User: The target is a carboxymuconolactone decarboxylase-like domain-containing protein from Streptosporangiales: METVDGFGITAERQFADLWSRSVLTVKERRLLLLGLLVGQGLHDMTEVQLDVALRAGELSEAELREVAVFLTHYAGWARGAQLNGQVESLIERVRRARSDRSGPGG
The starting minibinder is: MDEYDREYLRRLGEKYIYRAFMAADEYLSEYRESEGDDSDIASFRLLEKMHRAASLFSTFRGFLDEETVERVEDRIEYYFDEFERLRRR
Where do they meet?

Model: Binder helix 1 lies along target Met45, Val48, Asp51, Val52 and Arg55, with the binder's N-terminal end near Arg98 and Arg101. Helix 2 shares that surface and reaches target Asp17, Trp19 and Gln49, while helix 3 touches Thr10. All structures and binding outcomes here are computed, and none is measured. Swaps are always in the binder, and each variant is compared with the baseline, the best design so far.

User: Leu9 packs on target Val52 and Arg55, Phe60 on Val48 and Val52, and Glu77 has no steady contact. Describe the change in predicted affinity from p.Leu9Met, p.Phe60His and p.Glu77Arg.

Model: Predicted affinity holds about steady, so the baseline stays. Met9 packs on target Asp51 and Val52, His60 only grazes the valines, and Arg77 reaches Ala11 and Phe15. Gains and losses may cancel.

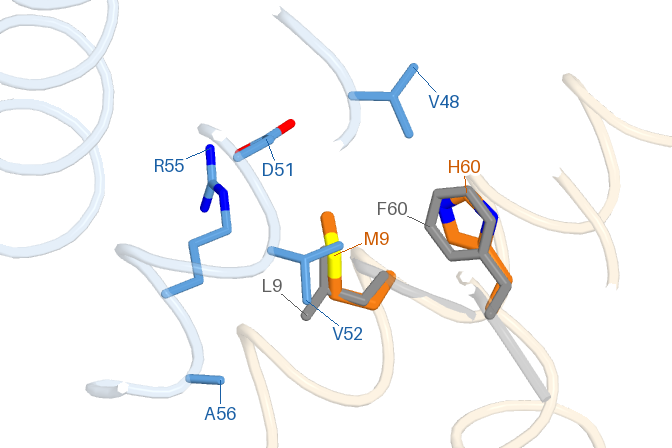
Swaps p.Leu9Met and p.Phe60His near target Val48, Asp51 and Val52, with old side chains gray, new ones orange and target residues blue. Throughout, dashed lines are the polar contacts of just the one model drawn; the description keeps to bonds found in a majority of the models.

User: Neither Phe57 nor Glu73 steadily touches the target. Quick question: do p.Phe57Tyr and p.Glu73Arg improve predicted binding?

Model: Yes, predicted binding goes up, and this becomes the baseline. Neither new residue makes a steady contact, so the contacts don't explain the gain.

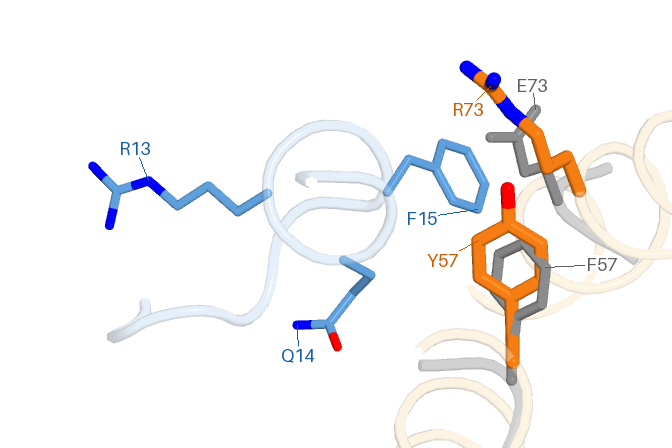
Swaps p.Phe57Tyr and p.Glu73Arg with target Arg13, Gln14 and Phe15.

User: Leu56 packs on target Met45, and Arg61 brushes Asp17. Do p.Leu56Val and p.Arg61Lys strengthen modelled binding?

Model: No, modelled binding gets weaker. Lys61 forms a salt bridge with target Asp17, and Val56 still meets Met45. The shorter valine may fill that space less well.

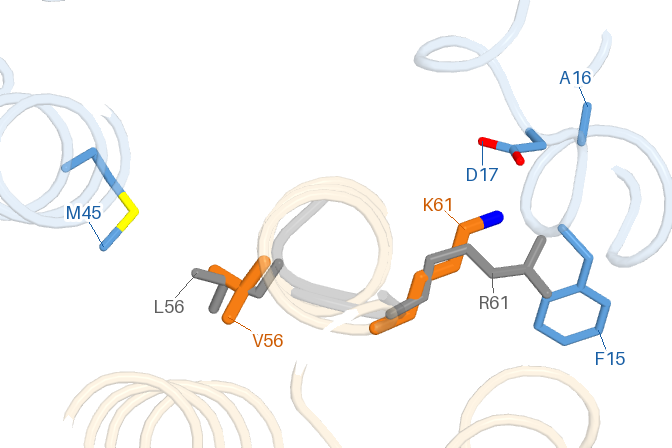
Swaps p.Leu56Val and p.Arg61Lys with target Asp17 and Met45.

User: Asp5 forms salt bridges with target Arg55, Arg98 and Arg101, and Arg52 rests on Met45. In a word or two, what is predicted for p.Asp5Ser with p.Arg52Gly?

Model: Steep decline. Ser5 only packs on target Arg55, and Gly52 loses Met45. The arginine cluster probably misses its countercharge, though glycine could also loosen helix 2.

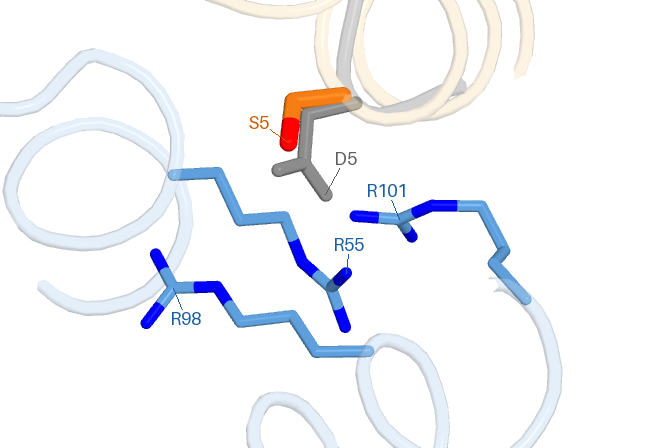
Swap p.Asp5Ser with target Arg55, Arg98 and Arg101.

User: Asp2 pairs with target Arg101, Asp5 with the arginine cluster, and Arg73 has no steady partner. How does predicted affinity change with p.Asp2Trp, p.Asp5Trp and p.Arg73Lys?

Model: Predicted affinity falls sharply. Trp2 packs on target Ala56, Trp5 on Arg55, Val94 and Ala97, and Lys73 on Phe15. The added packing apparently cannot replace the salt bridges.

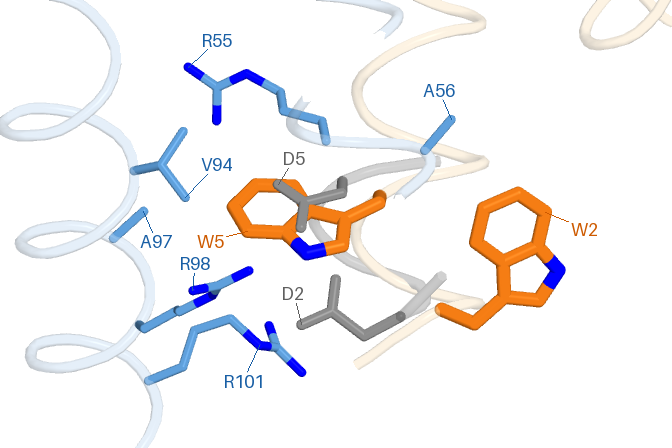
Swaps p.Asp2Trp and p.Asp5Trp with target Arg55, Ala56, Val94 and Arg101.

User: Tyr8 lies on target Arg55, and Phe60 on Val48 and Val52. Is binding expected to improve with p.Tyr8Phe and p.Phe60Tyr?

Model: No, expected binding stays about the same, and the baseline is kept. Both rings hold their partners, suggesting that a hydroxyl matters little at either position.

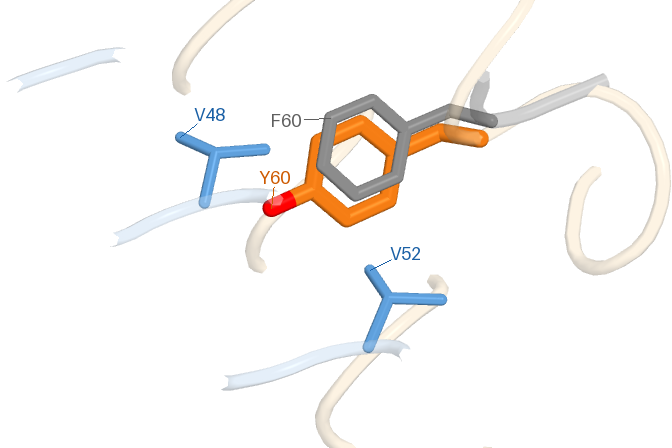
Swap p.Phe60Tyr with target Val48 and Val52.

User: Leu9 sits against target Val52 and Arg55, while Tyr57 and Glu84 lack steady contacts. Do p.Leu9Lys, p.Tyr57Phe and p.Glu84Asn strengthen predicted binding?

Model: No, predicted binding gets much weaker, and no reliable bound arrangement emerges. Lys9 is the likeliest cause, since it would put a positive charge against a valine and beside an arginine.

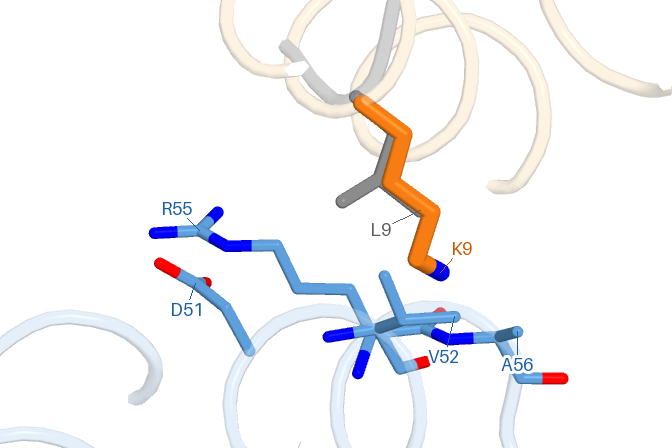
Swap p.Leu9Lys, overlaid on the earlier pose, with target Val52 and Arg55.

User: Asp2 pairs with target Arg101, Tyr8 packs on Arg55, and Phe80 on Ala11. Briefly, what is the modelled consequence of p.Asp2Tyr, p.Tyr8Glu and p.Phe80Leu?

Model: Large decline. Tyr2 finds no steady partner, and binder Asp5 also loses target Arg101. Glu8 packs on Arg55 without a salt bridge, and Leu80 hardly reaches Ala11. Lost charge pairing and smaller packing surfaces may both contribute.

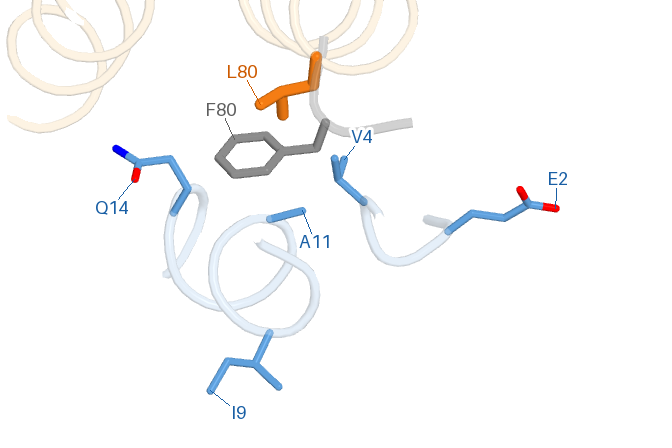
Swap p.Phe80Leu with target Ile9, Ala11 and Gln14.

User: Arg73, Ile76 and Asp81, in helix 3, have no steady target contacts. Describe the predicted effect of p.Arg73Asn, p.Ile76Phe and p.Asp81Asn.

Model: Predicted affinity falls. Asn73 skims target Phe15 and the others gain no partner, so the contacts leave the drop unexplained.

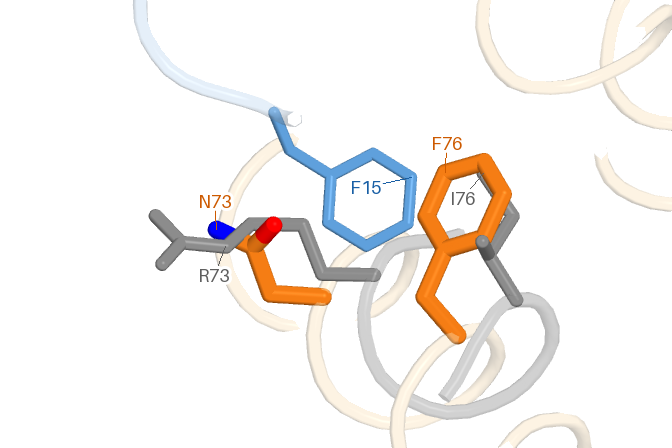
Swaps p.Arg73Asn and p.Ile76Phe with target Phe15.

User: Asp2 bridges to target Arg101, Leu12 packs on Asp51, and Ile76 has no steady partner. Do p.Asp2Trp, p.Leu12Glu and p.Ile76Leu make the modelled binding better?

Model: No, it is modelled to bind worse. Trp2 packs on target Arg98 and Gly106 and hydrogen-bonds to the Gly105 backbone, while Leu76 reaches Phe15. But neither position 2 nor Asp5 now pairs with Arg101, which probably costs more. Glu12 loses target Asp51, perhaps through charge repulsion.

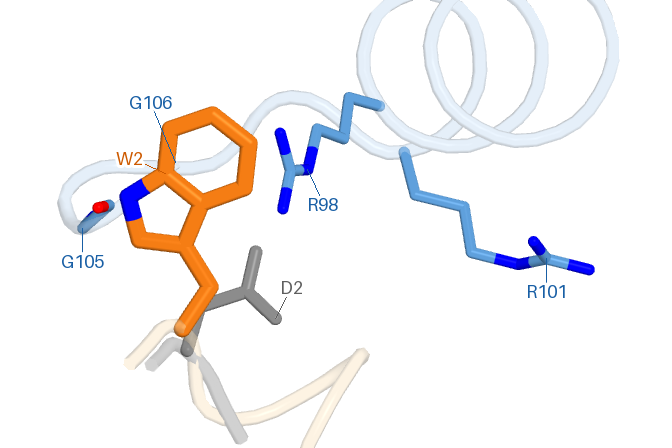
Swap p.Asp2Trp with target Arg98, Arg101, Gly105 and Gly106.

User: Asp5 engages the target's arginine cluster, and Tyr57 has no steady contact. Do p.Asp5Ala and p.Tyr57Gln strengthen expected binding?

Model: No, expected binding weakens. Ala5 keeps only packing on target Arg55, and Gln57 grazes Phe15. Serine, tryptophan and alanine at position 5 all accompany losses, which points to the missing carboxylate.

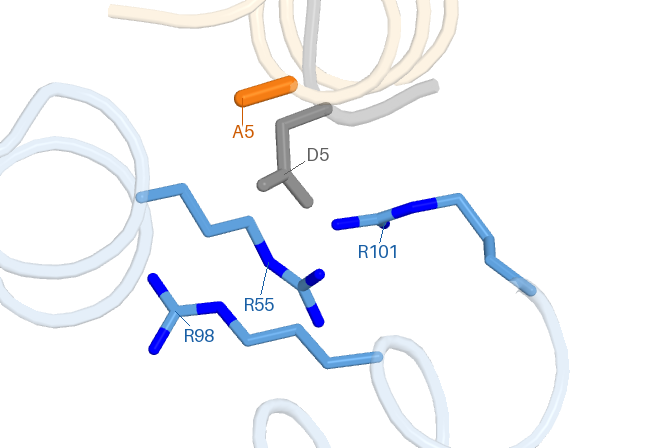
Swap p.Asp5Ala with target Arg55, Arg98 and Arg101.

User: Leu12 rests on target Asp51, and Ala54 has no steady partner. What change is predicted for p.Leu12Asn with p.Ala54Gln?

Model: Negligible, so the baseline stays. Asn12 loses target Asp51, while Gln54 packs on Gln14 and hydrogen-bonds to its backbone. The two effects may offset each other.

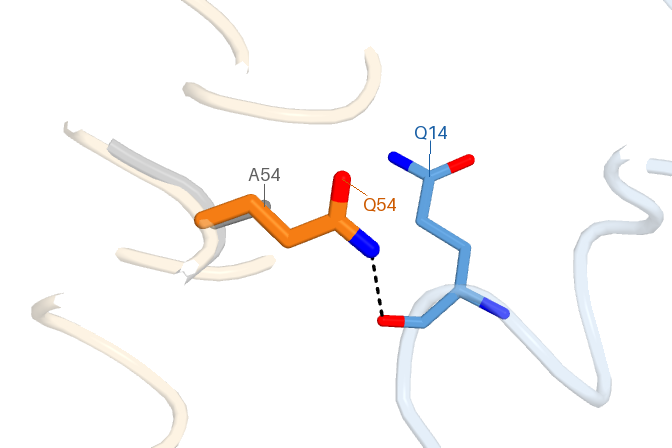
Swap p.Ala54Gln with target Gln14.

User: Ile76 lacks a steady contact, and Phe80 packs on target Ala11. Describe the change in computed affinity from p.Ile76Met and p.Phe80Tyr.

Model: Computed affinity falls. Met76 gains nothing, and Tyr80 leaves target Ala11, only brushing Phe7 and Gly8. Its hydroxyl may fit poorly where the plain ring sits.

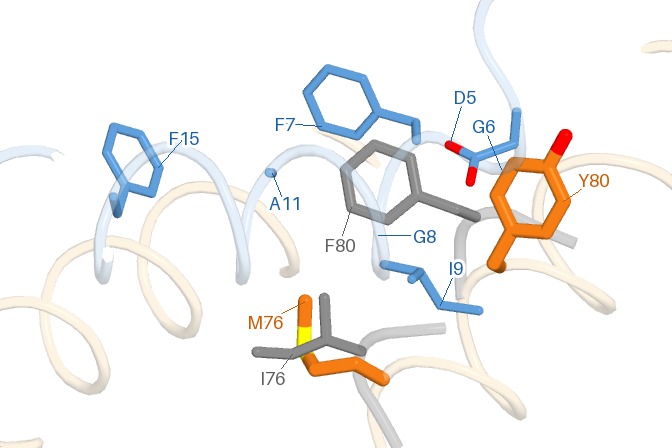
Swaps p.Ile76Met and p.Phe80Tyr with target Phe7, Gly8, Ala11 and Phe15.

User: Tyr8 packs on target Arg55, and Ile76 has no steady partner. Do p.Tyr8Ala and p.Ile76Phe improve predicted binding?

Model: No, predicted binding is far worse. Phe76 reaches target Phe15, but Ala8 scarcely meets Arg55. With phenylalanine tolerated and glutamate also in a much weaker variant, position 8 seems to need a ring against that arginine.

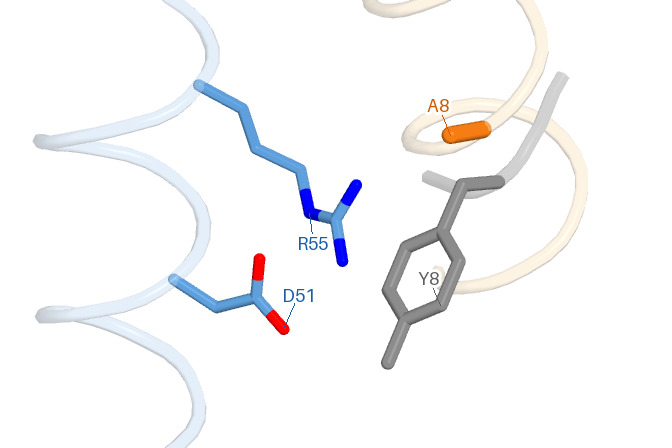
Swap p.Tyr8Ala with target Asp51 and Arg55.

User: Tyr16 packs on target Met45 and Val48, and Glu77 has no steady contact. Do p.Tyr16Lys and p.Glu77Tyr strengthen modelled binding?

Model: No, modelled binding stays about the same, and the baseline stands. Lys16 keeps target Val48 and trades Met45 for a salt bridge with Asp44, while Tyr77 packs on Ala11 and Phe15. The new contacts may just repay the lost ring.

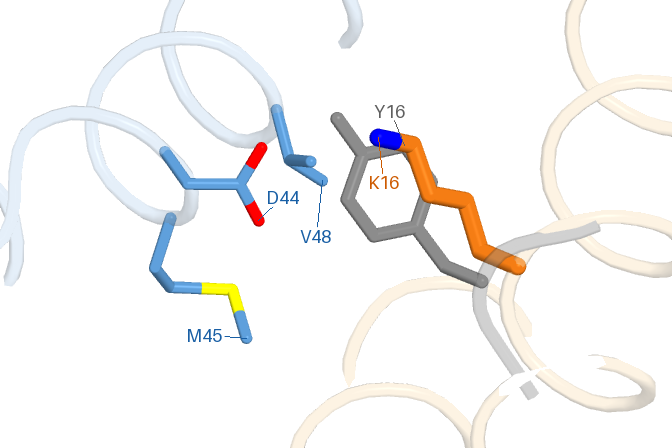
Swap p.Tyr16Lys with target Asp44, Met45 and Val48.

User: Tyr4 packs on target Ala97 and Arg101, Tyr8 on Arg55, and Ala54 has no steady partner. What is predicted for p.Tyr4Gly, p.Tyr8His and p.Ala54Leu?

Model: Improvement, making this the baseline. His8 stays on target Arg55 and hydrogen-bonds to both it and Asp51, as suits a ring that can donate and accept. Leu54 packs on Gln14 and Phe15, while Gly4 barely reaches Arg101. The new contacts plausibly outweigh the lost tyrosine packing, though no swap can be credited alone.

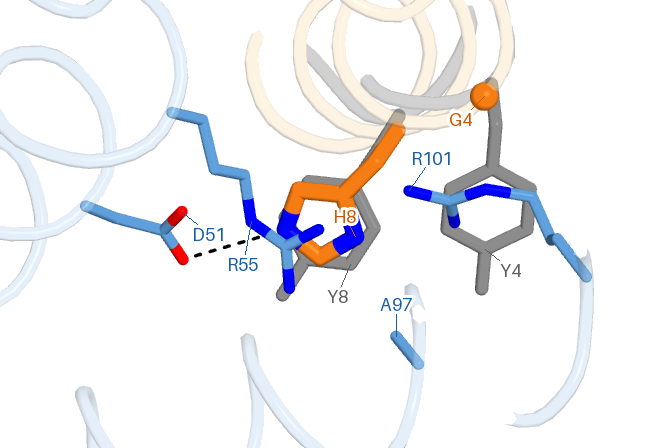
Swaps p.Tyr4Gly and p.Tyr8His with target Asp51, Arg55, Ala97 and Arg101.

User: His8 hydrogen-bonds to target Asp51 and Arg55, and Leu9 packs on both and on Val52. Describe the predicted effect of p.His8Tyr and p.Leu9Arg.

Model: Predicted affinity falls sharply, with no trustworthy pose. Earlier baselines accommodate Tyr8, so suspicion falls on Arg9, a bulky cation beside target Arg55.

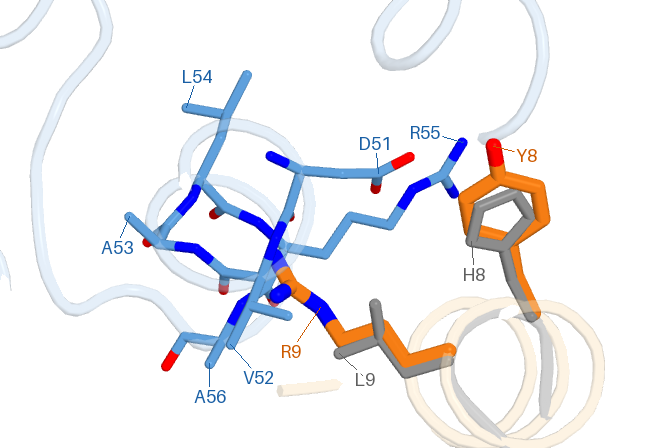
Swaps p.His8Tyr and p.Leu9Arg, overlaid on the earlier pose, with target Asp51, Val52 and Arg55.

User: Leu9 packs on target Asp51, Val52 and Arg55, and Ile76 now touches Phe15. Are p.Leu9Glu and p.Ile76Ser expected to improve binding?

Model: No, expected binding is much worse, and the complex cannot be placed with confidence. Ser76 may contribute, but either charge at position 9 now accompanies a lost pose, whereas methionine is tolerated. That spot probably needs a nonpolar side chain.

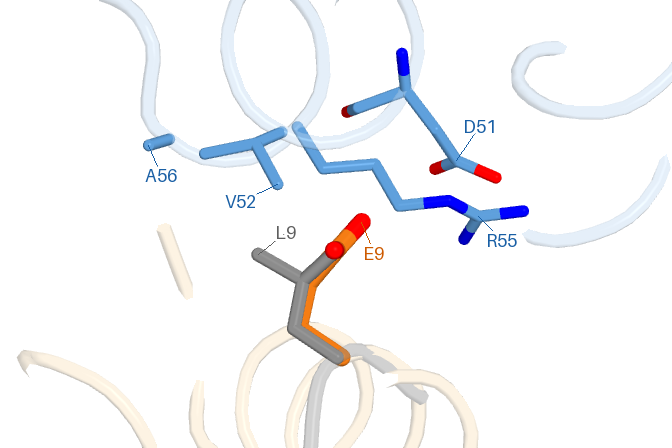
Swap p.Leu9Glu, overlaid on the earlier pose, with target Asp51, Val52 and Arg55.

User: Which design comes out best, and what does this target want?

Model: The best design carries p.Tyr4Gly, p.Tyr8His, p.Ala54Leu, p.Phe57Tyr and p.Glu73Arg. It is predicted to bind better than the start, with a confidently modelled interface.
Its sequence is: MDEGDREHLRRLGEKYIYRAFMAADEYLSEYRESEGDDSDIASFRLLEKMHRALSLYSTFRGFLDEETVERVRDRIEYYFDEFERLRRR

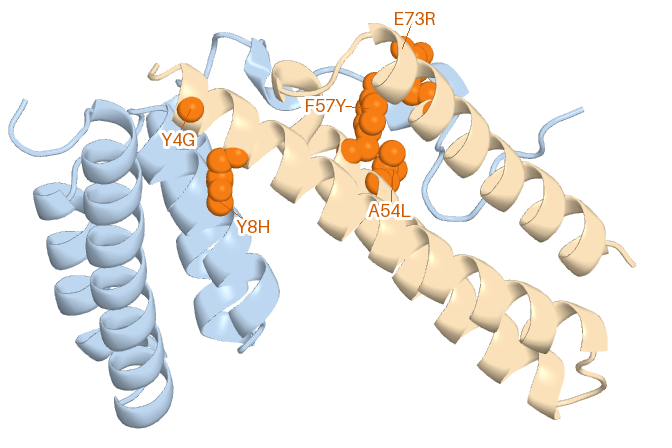
The final complex, with the target pale blue, the binder pale orange and the changed side chains as orange spheres.

The predictions favor aspartates at binder positions 2 and 5, facing the target's arginines, and a nonpolar residue at 9 against target Val52. Position 8 suits a ring on target Arg55, with histidine also reaching Asp51.

In helix 2, the best design keeps Leu56 on target Met45, Phe60 on Val48 and Val52, and hydrogen bonds from Ser58 to Trp19 and Thr59 to Gln49, although those last positions are untested. Binder Leu54, Tyr57, Arg73, Ile76 and Glu77 gather around target Phe15, and Phe80 rests on Gln14. Positions 16, 60 and 77 appear to tolerate some change.

Since every variant combines swaps, these preferences are inferences. The predictions argue against charge at position 9, losing the ring at 8, replacing Phe80, and trading either N-terminal aspartate for a neutral residue, even one that adds packing.